# Shaping an antibody interface against a DUF3343 protein

The starting design was an antibody Fv placed against a DUF3343 domain-containing protein from Lachnospiraceae. Every structure and binding effect described here was predicted by computer, not measured.

Target sequence: MHQMDYYYILAFENTRDAMTALSLSREQIRALIMPIPSDISSGCGLALRFPDSTEEQILSFCQKLDFPCTLYKMVTAKVNGRRAVTKLFQQQHS

Starting design: VH: EVQLQQSGAELVRPGALVKLSCKASGFIFTELFIHWVKQRPEQGLEWIGWIYAASGSTIYDPRFRGKASITADTSSNTAYLQLSSLTSEDAAVYYCATPVRRGGLRLEYWGQGTTLTVSA VL: DIQMTQSPSSLFASLGGKVTITCKASQDIQNFLAWFQHKPGKGPRLLIHYSKKLAPGIPSRFSGSGSGRDYSFSISNLEPEDIATYYCLQSFDYWTFGGGTKLEIK

Co-folded model of the target and the binder:
Amino acid sequence: MHQMDYYYILAFENTRDAMTALSLSREQIRALIMPIPSDISSGCGLALRFPDSTEEQILSFCQKLDFPCTLYKMVTAKVNGRRAVTKLFQQQHS
Amino acid sequence: EVQLQQSGAELVRPGALVKLSCKASGFIFTELFIHWVKQRPEQGLEWIGWIYAASGSTIYDPRFRGKASITADTSSNTAYLQLSSLTSEDAAVYYCATPVRRGGLRLEYWGQGTTLTVSA
Amino acid sequence: DIQMTQSPSSLFASLGGKVTITCKASQDIQNFLAWFQHKPGKGPRLLIHYSKKLAPGIPSRFSGSGSGRDYSFSISNLEPEDIATYYCLQSFDYWTFGGGTKLEIK
Repeated sequence: MHQMDYYYILAFENTRDAMTALSLSREQIRALIMPIPSDISSGCGLALRFPDSTEEQILSFCQKLDFPCTLYKMVTAKVNGRRAVTKLFQQQHS
Repeated sequence: EVQLQQSGAELVRPGALVKLSCKASGFIFTELFIHWVKQRPEQGLEWIGWIYAASGSTIYDPRFRGKASITADTSSNTAYLQLSSLTSEDAAVYYCATPVRRGGLRLEYWGQGTTLTVSA
Repeated sequence: DIQMTQSPSSLFASLGGKVTITCKASQDIQNFLAWFQHKPGKGPRLLIHYSKKLAPGIPSRFSGSGSGRDYSFSISNLEPEDIATYYCLQSFDYWTFGGGTKLEIK
């Protein structure tokens, strides 16, 4: 399986949490802020993408966050203009 | 309301294999990271690894690779720690733990521990 | 791999007194440090997370401080219930416990 077969996208409820996660990612894991893909339904227009990390590394980073977020695995290939999306991890309000 | 309940004490022979269990209740199991921790009186606490229950993804401390195998069964809401090729060094109390979801890396919930004895 | 050096390994104190335990990491761990109380026959109890934040239900006589590589944990107004072994845990890269501090009260 190619490393480019999936995109890992972390979505948030609001922009403040997205920017907090981006700040925390520095010196730990490479993360890119981006507009949330249309394939993902979310209340916030910003997301993080993790281009160079394994699923386990990304999950380890997600454990460090203390606010709601959802990690998606999105297939790189499009079928009828859309990519398949799977939730890998979700942290909700307690 | 929430609980991690571990299997009972084990007495095993050197060279054998054992599988310890940790049942989660009151949680959404597929959202959990389940950590395993080894406790020996003179060596204190040692982190073994974790599993993310939804995907089965695991990370291990390098010292436990080849010794420990962590699995999860989402149909029974149970995580397992398997220890192979047992020696006296494996005799310990083993804990499972899970972080509070909104606490980040807070290992707030712990099982009661399972005592493993290895008799020569 | 991050090593945690916890000091002292054991300690005696008086009721009502104050004690301080330290943990030093082999590298900057950016406050990803927790403190646990462990008593025989029970699972560890989380006291402090993110170096200084009290866990729910933990009295304010427990406190944590520090940053970078150097972290401290203190208990003031010591009570008999505080007899336990205390551990730090770093969670910045993998998870590593300190060696523990056994607290006895005279």

Binder residues carry H: or L: for the heavy or light chain, and target residues have no prefix. Numbering is sequential along each chain and follows no antibody scheme.

The heavy chain lay across a target helix and a nearby strand. H:Phe33, H:Trp50 and H:Tyr52 gathered around Leu59 on the helix, with H:Phe33 and H:Tyr52 also reaching Phe89 on the strand. H:Ser57 and H:Ile59 faced the acidic pair Glu55 and Glu56, while H:Leu105 rested on Gln63 and Lys64. On the light chain, L:Phe32 met Leu24 and Lys64, and L:Phe92 met Gln28 and Lys64.

Each step made one or more swaps in the baseline, the best design up to that point.

## 1. H:Trp50Tyr/L:Phe32Asn

H:Trp50Tyr/L:Phe32Asn came out far behind the starting design in the prediction. The tryptophan had covered Leu59 and Ser60, and the phenylalanine Leu24 and Lys64. Both swaps reduced nonpolar surface beside a target leucine, a plausible cost, but the variant could not be placed reliably enough to read its contacts.

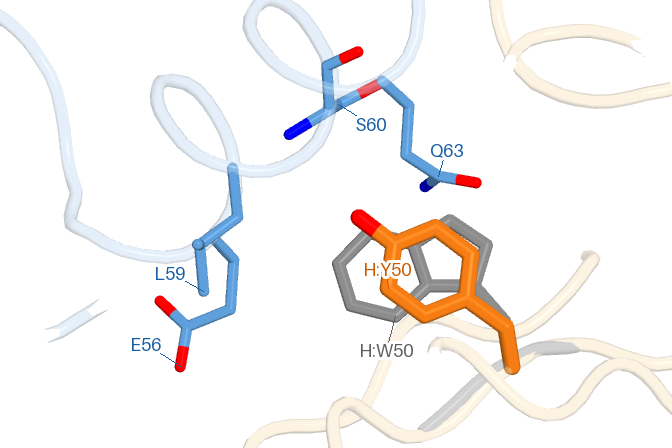
H:Trp50Tyr is overlaid on the earlier pose near Leu59 and Ser60, with the old side chain gray, the new one orange and target residues blue. Here and below, any dashes link polar atoms that lie close in one sampled model; the text counts only contacts that most of the models share.

## 2. L:Phe32Trp/L:Ser91Asn

With L:Phe32Trp/L:Ser91Asn, predicted binding was much weaker, and the baseline stood. Both original residues lay by Lys64, although the serine only grazed it. Two larger side chains may have crowded that spot, but no dependable pose emerged to show it.

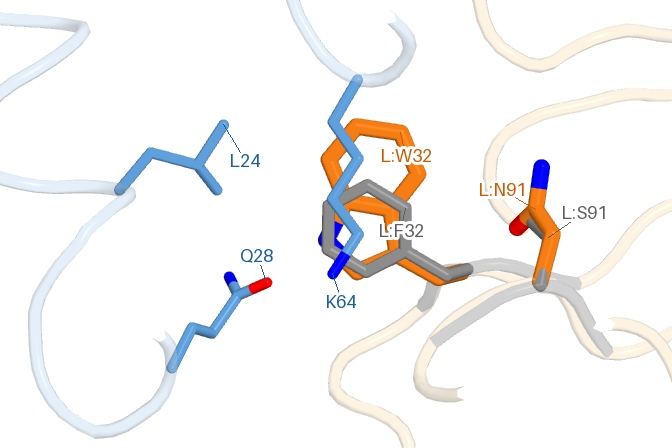
L:Phe32Trp/L:Ser91Asn is laid onto the earlier pose beside Leu24, Gln28 and Lys64.

## 3. H:Gly103Tyr/L:Phe92Trp

H:Gly103Tyr/L:Phe92Trp improved the modelled interface and became the baseline. In CDR-H3, the glycine had made no lasting contact, whereas the tyrosine lay against Asp66. In CDR-L3, the tryptophan kept the contact with Gln28 and the backbone hydrogen bond to Lys64, spread onto Leu24 and Glu27, and added a backbone hydrogen bond to Gln28. Broader aromatic coverage probably helped, though neither swap was tested alone.

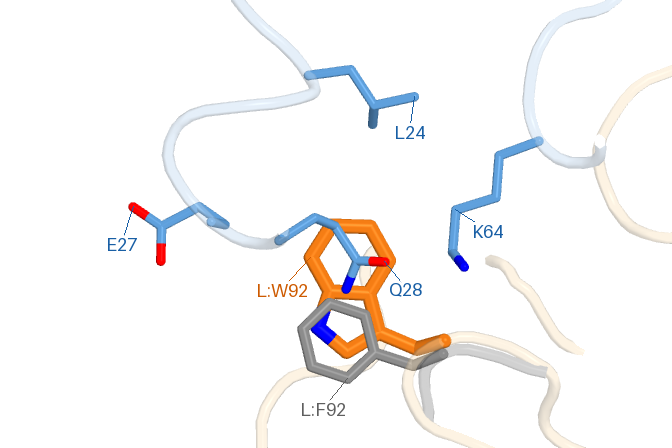
L:Phe92Trp is shown with Leu24, Glu27, Gln28 and Lys64.

## 4. H:Ile59Tyr

H:Ile59Tyr gave a better predicted binder and was carried forward. This CDR-H2 isoleucine had rested on Glu56 alone, while the tyrosine also reached Ser60, one helical turn along. A long, flat ring with a polar tip seemed to suit this polar stretch of helix.

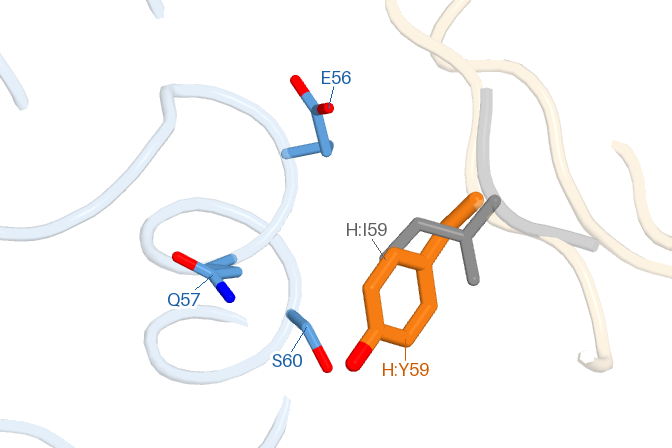
H:Ile59Tyr appears beside Glu56, Gln57 and Ser60.

## 5. H:Ser57Arg/H:Tyr103Asp

By the model, H:Ser57Arg/H:Tyr103Asp was far less likely to bind, and it was dropped. In the baseline, the serine hydrogen-bonded to Glu55, and the tyrosine now lay against Ser94 and hydrogen-bonded to it. The variant's placement was uncertain. Arginine may have been too bulky despite its complementary charge, or aspartate may have been repelled by nearby Asp66.

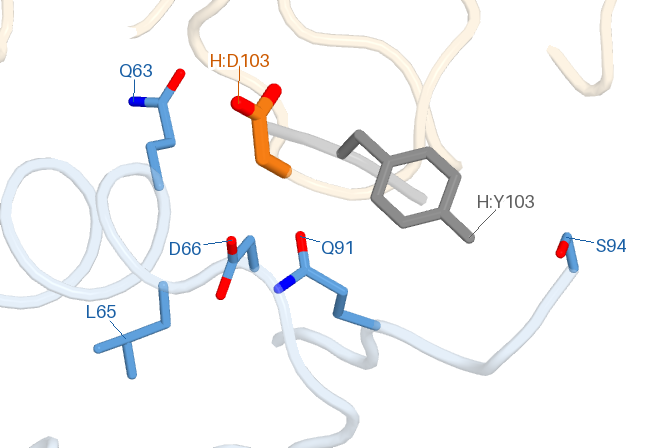
H:Tyr103Asp is overlaid on the earlier pose near Asp66, Gln91 and Ser94.

## 6. H:Tyr52Leu

Predicted binding was weaker with H:Tyr52Leu, so the tyrosine stayed. Leucine still touched Leu59 and Phe89 but lost both the packing against Leu88 and the hydrogen bond to its backbone. Elsewhere, H:Ser55 lost its hydrogen bond to Glu55, while H:His35 and L:Trp95 gained contacts with Gln63. Hydrophobicity alone apparently could not replace the tyrosine's reach and hydroxyl.

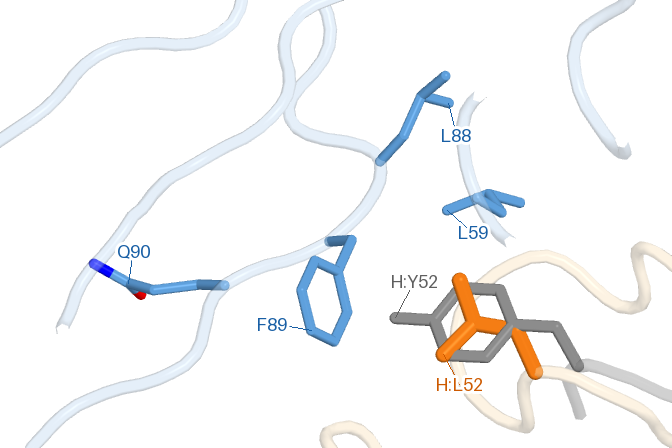
H:Tyr52Leu is drawn with Leu59, Leu88 and Phe89.

## 7. H:Tyr59Glu

H:Tyr59Glu was a far poorer predicted binder than the baseline. The ring that had spanned Glu56 and Ser60 gave way to a carboxylate, and no trustworthy pose remained. Repulsion from Glu56, together with lost packing, was the likely cause.

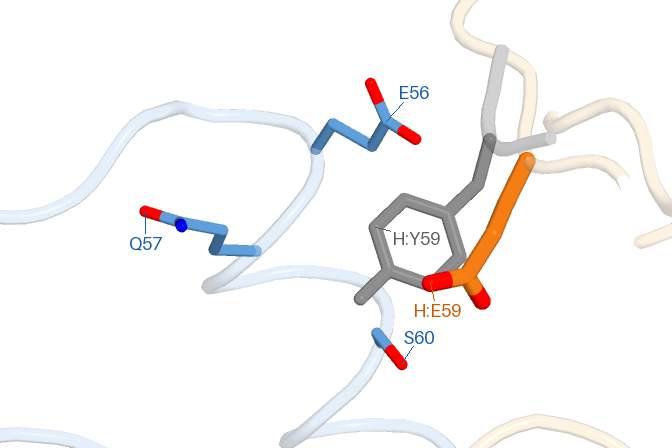
H:Tyr59Glu is shown next to Glu56, Gln57 and Ser60.

## 8. H:Ser55Asn/L:Phe32Val

The modelled interface deteriorated sharply with H:Ser55Asn/L:Phe32Val, which was not kept. The serine had hydrogen-bonded to Glu55, and the phenylalanine had bridged Leu24 and Lys64. The new contacts could not be read, but asparagine may have been too long for the first role, or valine too short for the second.

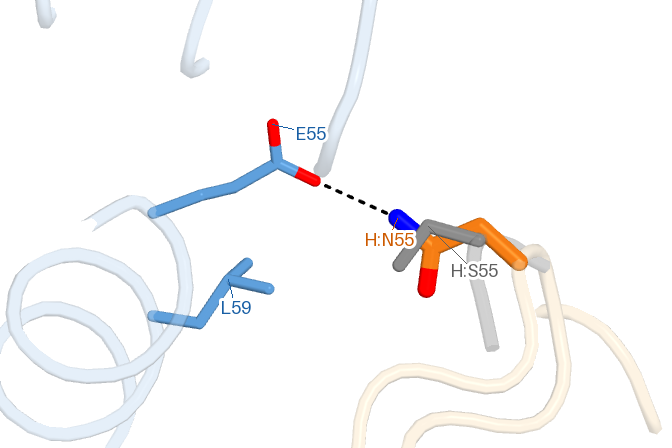
H:Ser55Asn appears with Glu55 and Leu59.

## 9. H:Phe33Tyr

H:Phe33Tyr fell far behind the baseline in the prediction. This CDR-H1 ring had sat among Leu59, Gln63 and Phe89, and one added hydroxyl left the model unsure where the antibody belonged. The site was probably too snug, or too nonpolar, to bury that group.

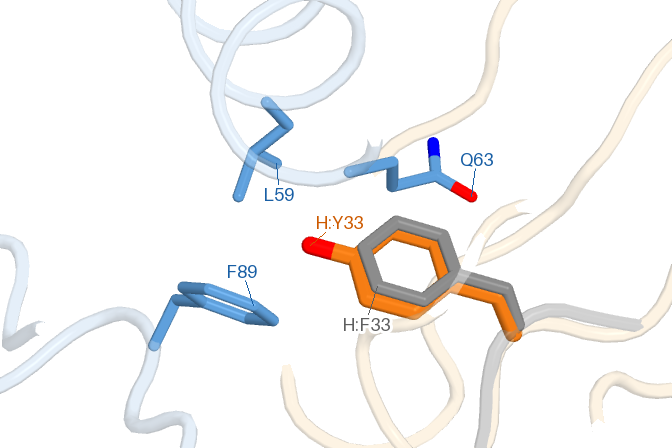
H:Phe33Tyr is laid onto the earlier pose among Leu59, Gln63 and Phe89.

## 10. H:Arg102His/L:Phe32Leu

H:Arg102His/L:Phe32Leu made predicted binding much weaker and was set aside. Where the arginine had touched Ser94, histidine met Phe89 and hydrogen-bonded to the Gln90 backbone. Leucine kept the phenylalanine's contact with Lys64 but lost Leu24. In addition, H:Ser57 replaced H:Trp50 against Glu56, and L:Tyr50 reached Asp66. Either swap could have been responsible, and the new contacts evidently did not compensate.

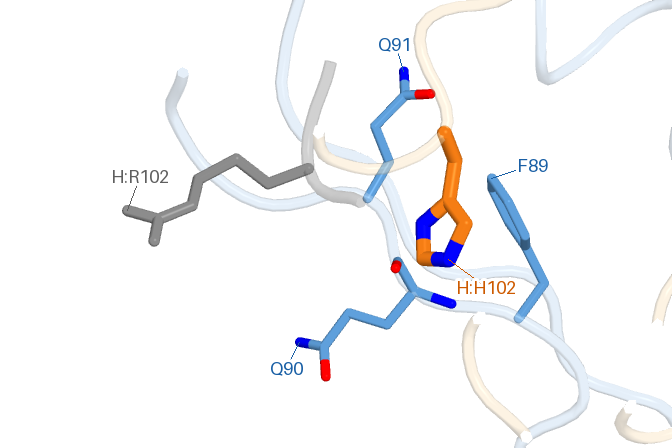
H:Arg102His is shown near Phe89, Gln90 and Gln91, with the old binder laid onto the new pose.

## 11. H:Phe33Tyr/H:Tyr52Asp

H:Phe33Tyr/H:Tyr52Asp was far less likely to bind than the baseline, by the model. Both original rings had covered Leu59 and Phe89, and the variant found no reliable position. H:Phe33Tyr had been very costly alone, and a short, charged aspartate facing the same nonpolar patch offered no rescue.

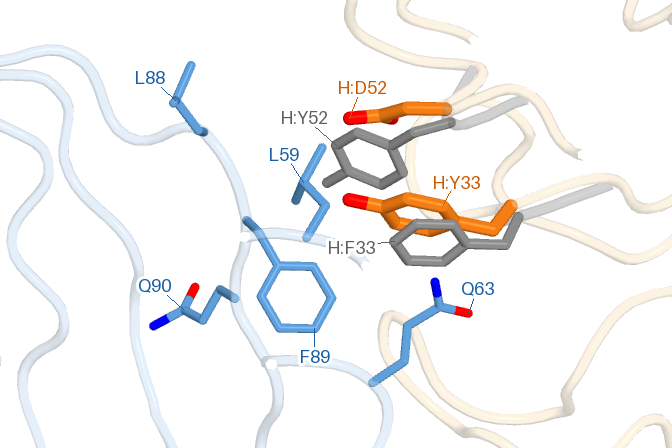
H:Phe33Tyr/H:Tyr52Asp is overlaid on the earlier pose with Leu59, Gln63, Leu88 and Phe89.

## 12. H:Tyr52Arg/H:Arg102Ser

H:Tyr52Arg/H:Arg102Ser produced a much poorer predicted binder, leaving the baseline unchanged. The tyrosine had engaged Leu59, Leu88 and Phe89, and the arginine Ser94, but their replacements could not be located with confidence. Given step 6, losing the tyrosine was the likelier problem, although the pairing left this open.

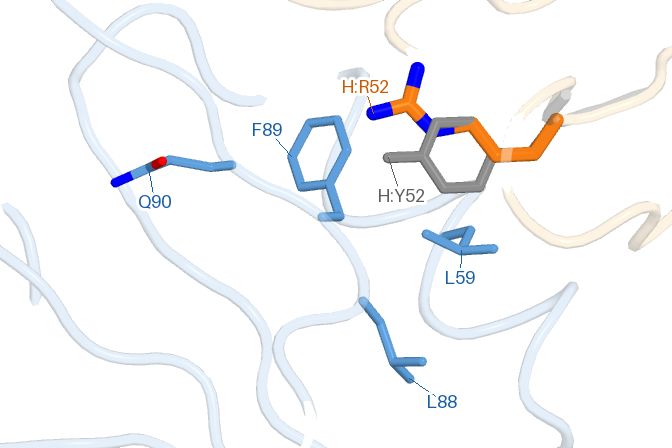
H:Tyr52Arg is set on the earlier pose beside Leu59, Leu88 and Phe89.

## 13. H:Arg102Pro/L:Ser91Gln

H:Arg102Pro/L:Ser91Gln came out ahead in the prediction and became the baseline. Proline kept the contact with Ser94 and added Gln92 in the same target loop, and its ring may also have stiffened CDR-H3. The glutamine, like the serine before it, only brushed Lys64. The visible change lay with the proline, but the gain belonged to the pair.

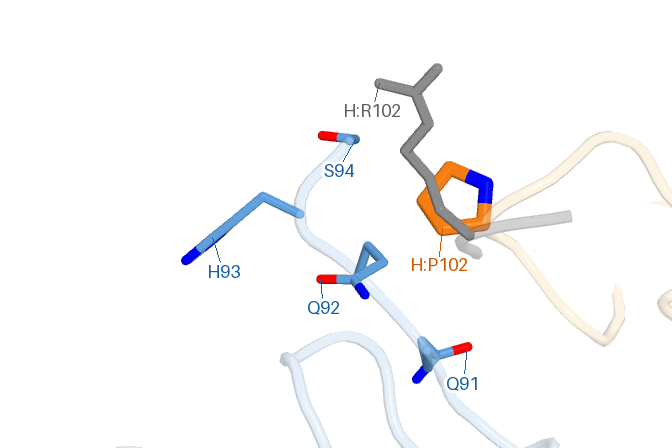
H:Arg102Pro is drawn with Gln91, Gln92, His93 and Ser94.

## 14. H:Glu31Gly/L:Gln91Ser

With H:Glu31Gly/L:Gln91Ser the modelled interface deteriorated, and neither swap was kept. Before and after, position H:31 made no stable contact and L:91 only skimmed Lys64, so their own contacts did not explain the result. H:Tyr103 lost its hold on Ser94 while H:Pro102 gained the target's Gln91, suggesting an indirect shift of CDR-H3.

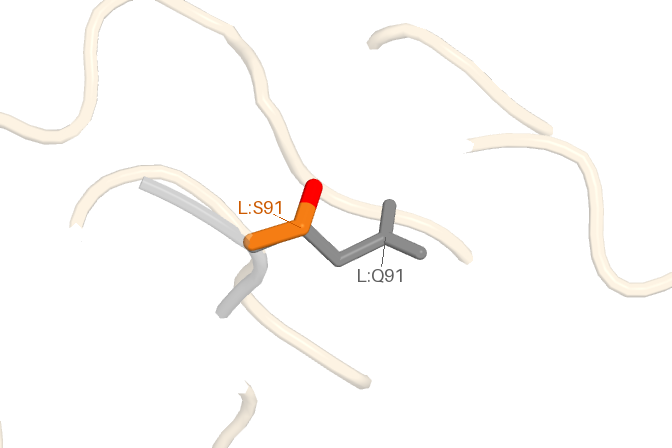
L:Gln91Ser is shown with no target residue near enough to draw.

## 15. H:Thr58Trp/L:Phe32Asn

Predicted binding for H:Thr58Trp/L:Phe32Asn was far weaker than for the baseline. The threonine had scarcely reached Glu56, and the phenylalanine by now rested only on Lys64. No convincing pose emerged. Losing the ring fitted the earlier results at L:32, though the bulky tryptophan could also have interfered.

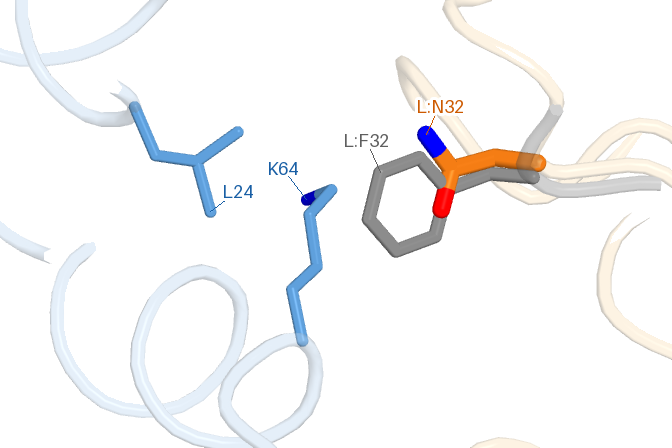
L:Phe32Asn is overlaid on the earlier pose near Leu24 and Lys64.

## 16. H:Arg101Lys

H:Arg101Lys came out about level in the prediction, and the baseline kept its arginine. That residue had only grazed Gln90, and lysine made no persistent contact. Hydrogen bonds from H:Tyr103 to Ser94 and from L:Gln30 to Glu27 also disappeared, suggesting that neither was essential.

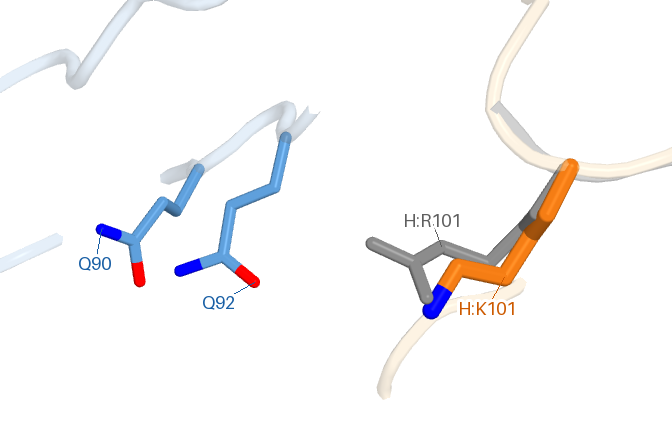
H:Arg101Lys appears beside Gln90 and Gln92.

## 17. H:Ser55Asn/L:Trp92Leu

H:Ser55Asn/L:Trp92Leu was a far poorer predicted binder and was dropped. The serine had hydrogen-bonded to Glu55, and the tryptophan had covered Leu24, Glu27, Gln28 and Lys64. The variant could not be positioned reliably. Leucine was probably too small for that surface, but H:Ser55Asn, also present in step 8, may have contributed.

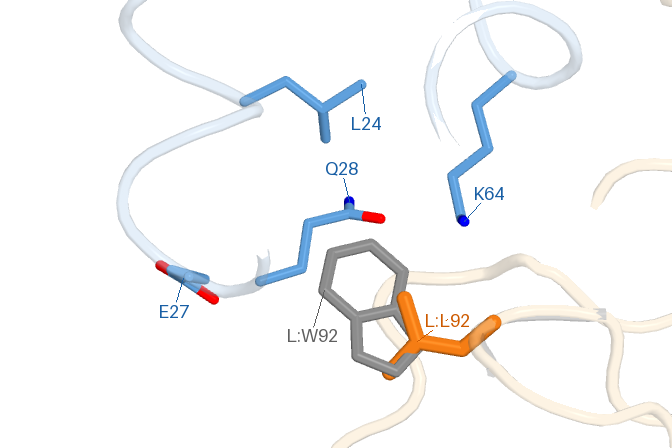
L:Trp92Leu is laid onto the earlier pose with Leu24, Glu27, Gln28 and Lys64.

## The resulting design and what the predictions favored

The best design came from step 13 and carried H:Ile59Tyr/H:Arg102Pro/H:Gly103Tyr/L:Ser91Gln/L:Phe92Trp. It came out far ahead of the start in the prediction, with a confidently modelled interface.

Final design: VH: EVQLQQSGAELVRPGALVKLSCKASGFIFTELFIHWVKQRPEQGLEWIGWIYAASGSTYYDPRFRGKASITADTSSNTAYLQLSSLTSEDAAVYYCATPVRPYGLRLEYWGQGTTLTVSA VL: DIQMTQSPSSLFASLGGKVTITCKASQDIQNFLAWFQHKPGKGPRLLIHYSKKLAPGIPSRFSGSGSGRDYSFSISNLEPEDIATYYCLQQWDYWTFGGGTKLEIK

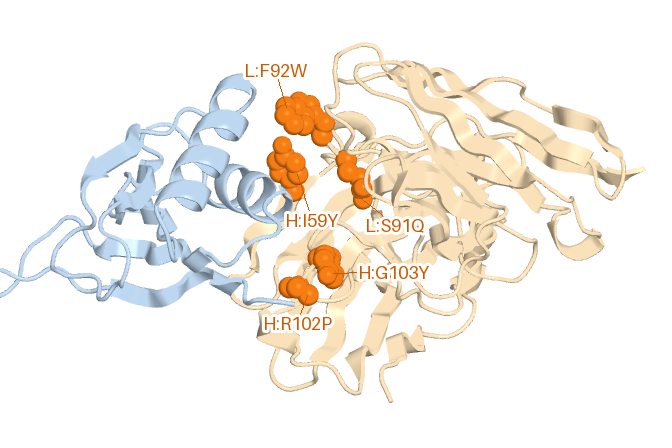
The whole final complex is shown with the target pale blue, the binder pale orange and side chains that differ from the start as orange spheres.

The predictions favored an aromatic core over the target's Leu59, Leu88 and Phe89 and the adjoining helix surface. Single swaps gave the firmest evidence: phenylalanine at H:33, a tyrosine at H:52 able to reach the Leu88 backbone, and a tyrosine at H:59 spanning Glu56 and Ser60.

Paired swaps gave more tentative support to tryptophan at H:50, small serines at H:55 and H:57 beside Glu55, phenylalanine at L:32 against Lys64, and a broad tryptophan at L:92 across Leu24, Glu27 and Gln28. The same caution applied to H:Pro102 and H:Tyr103 by Ser94, and to L:Gln91.

By the model, the clearest things to avoid were a hydroxyl at H:33, loss of the tyrosine at H:52, and a negative charge at H:59 facing Glu56. Every variant that replaced L:Phe32 also fell far behind in the prediction, though always alongside another swap.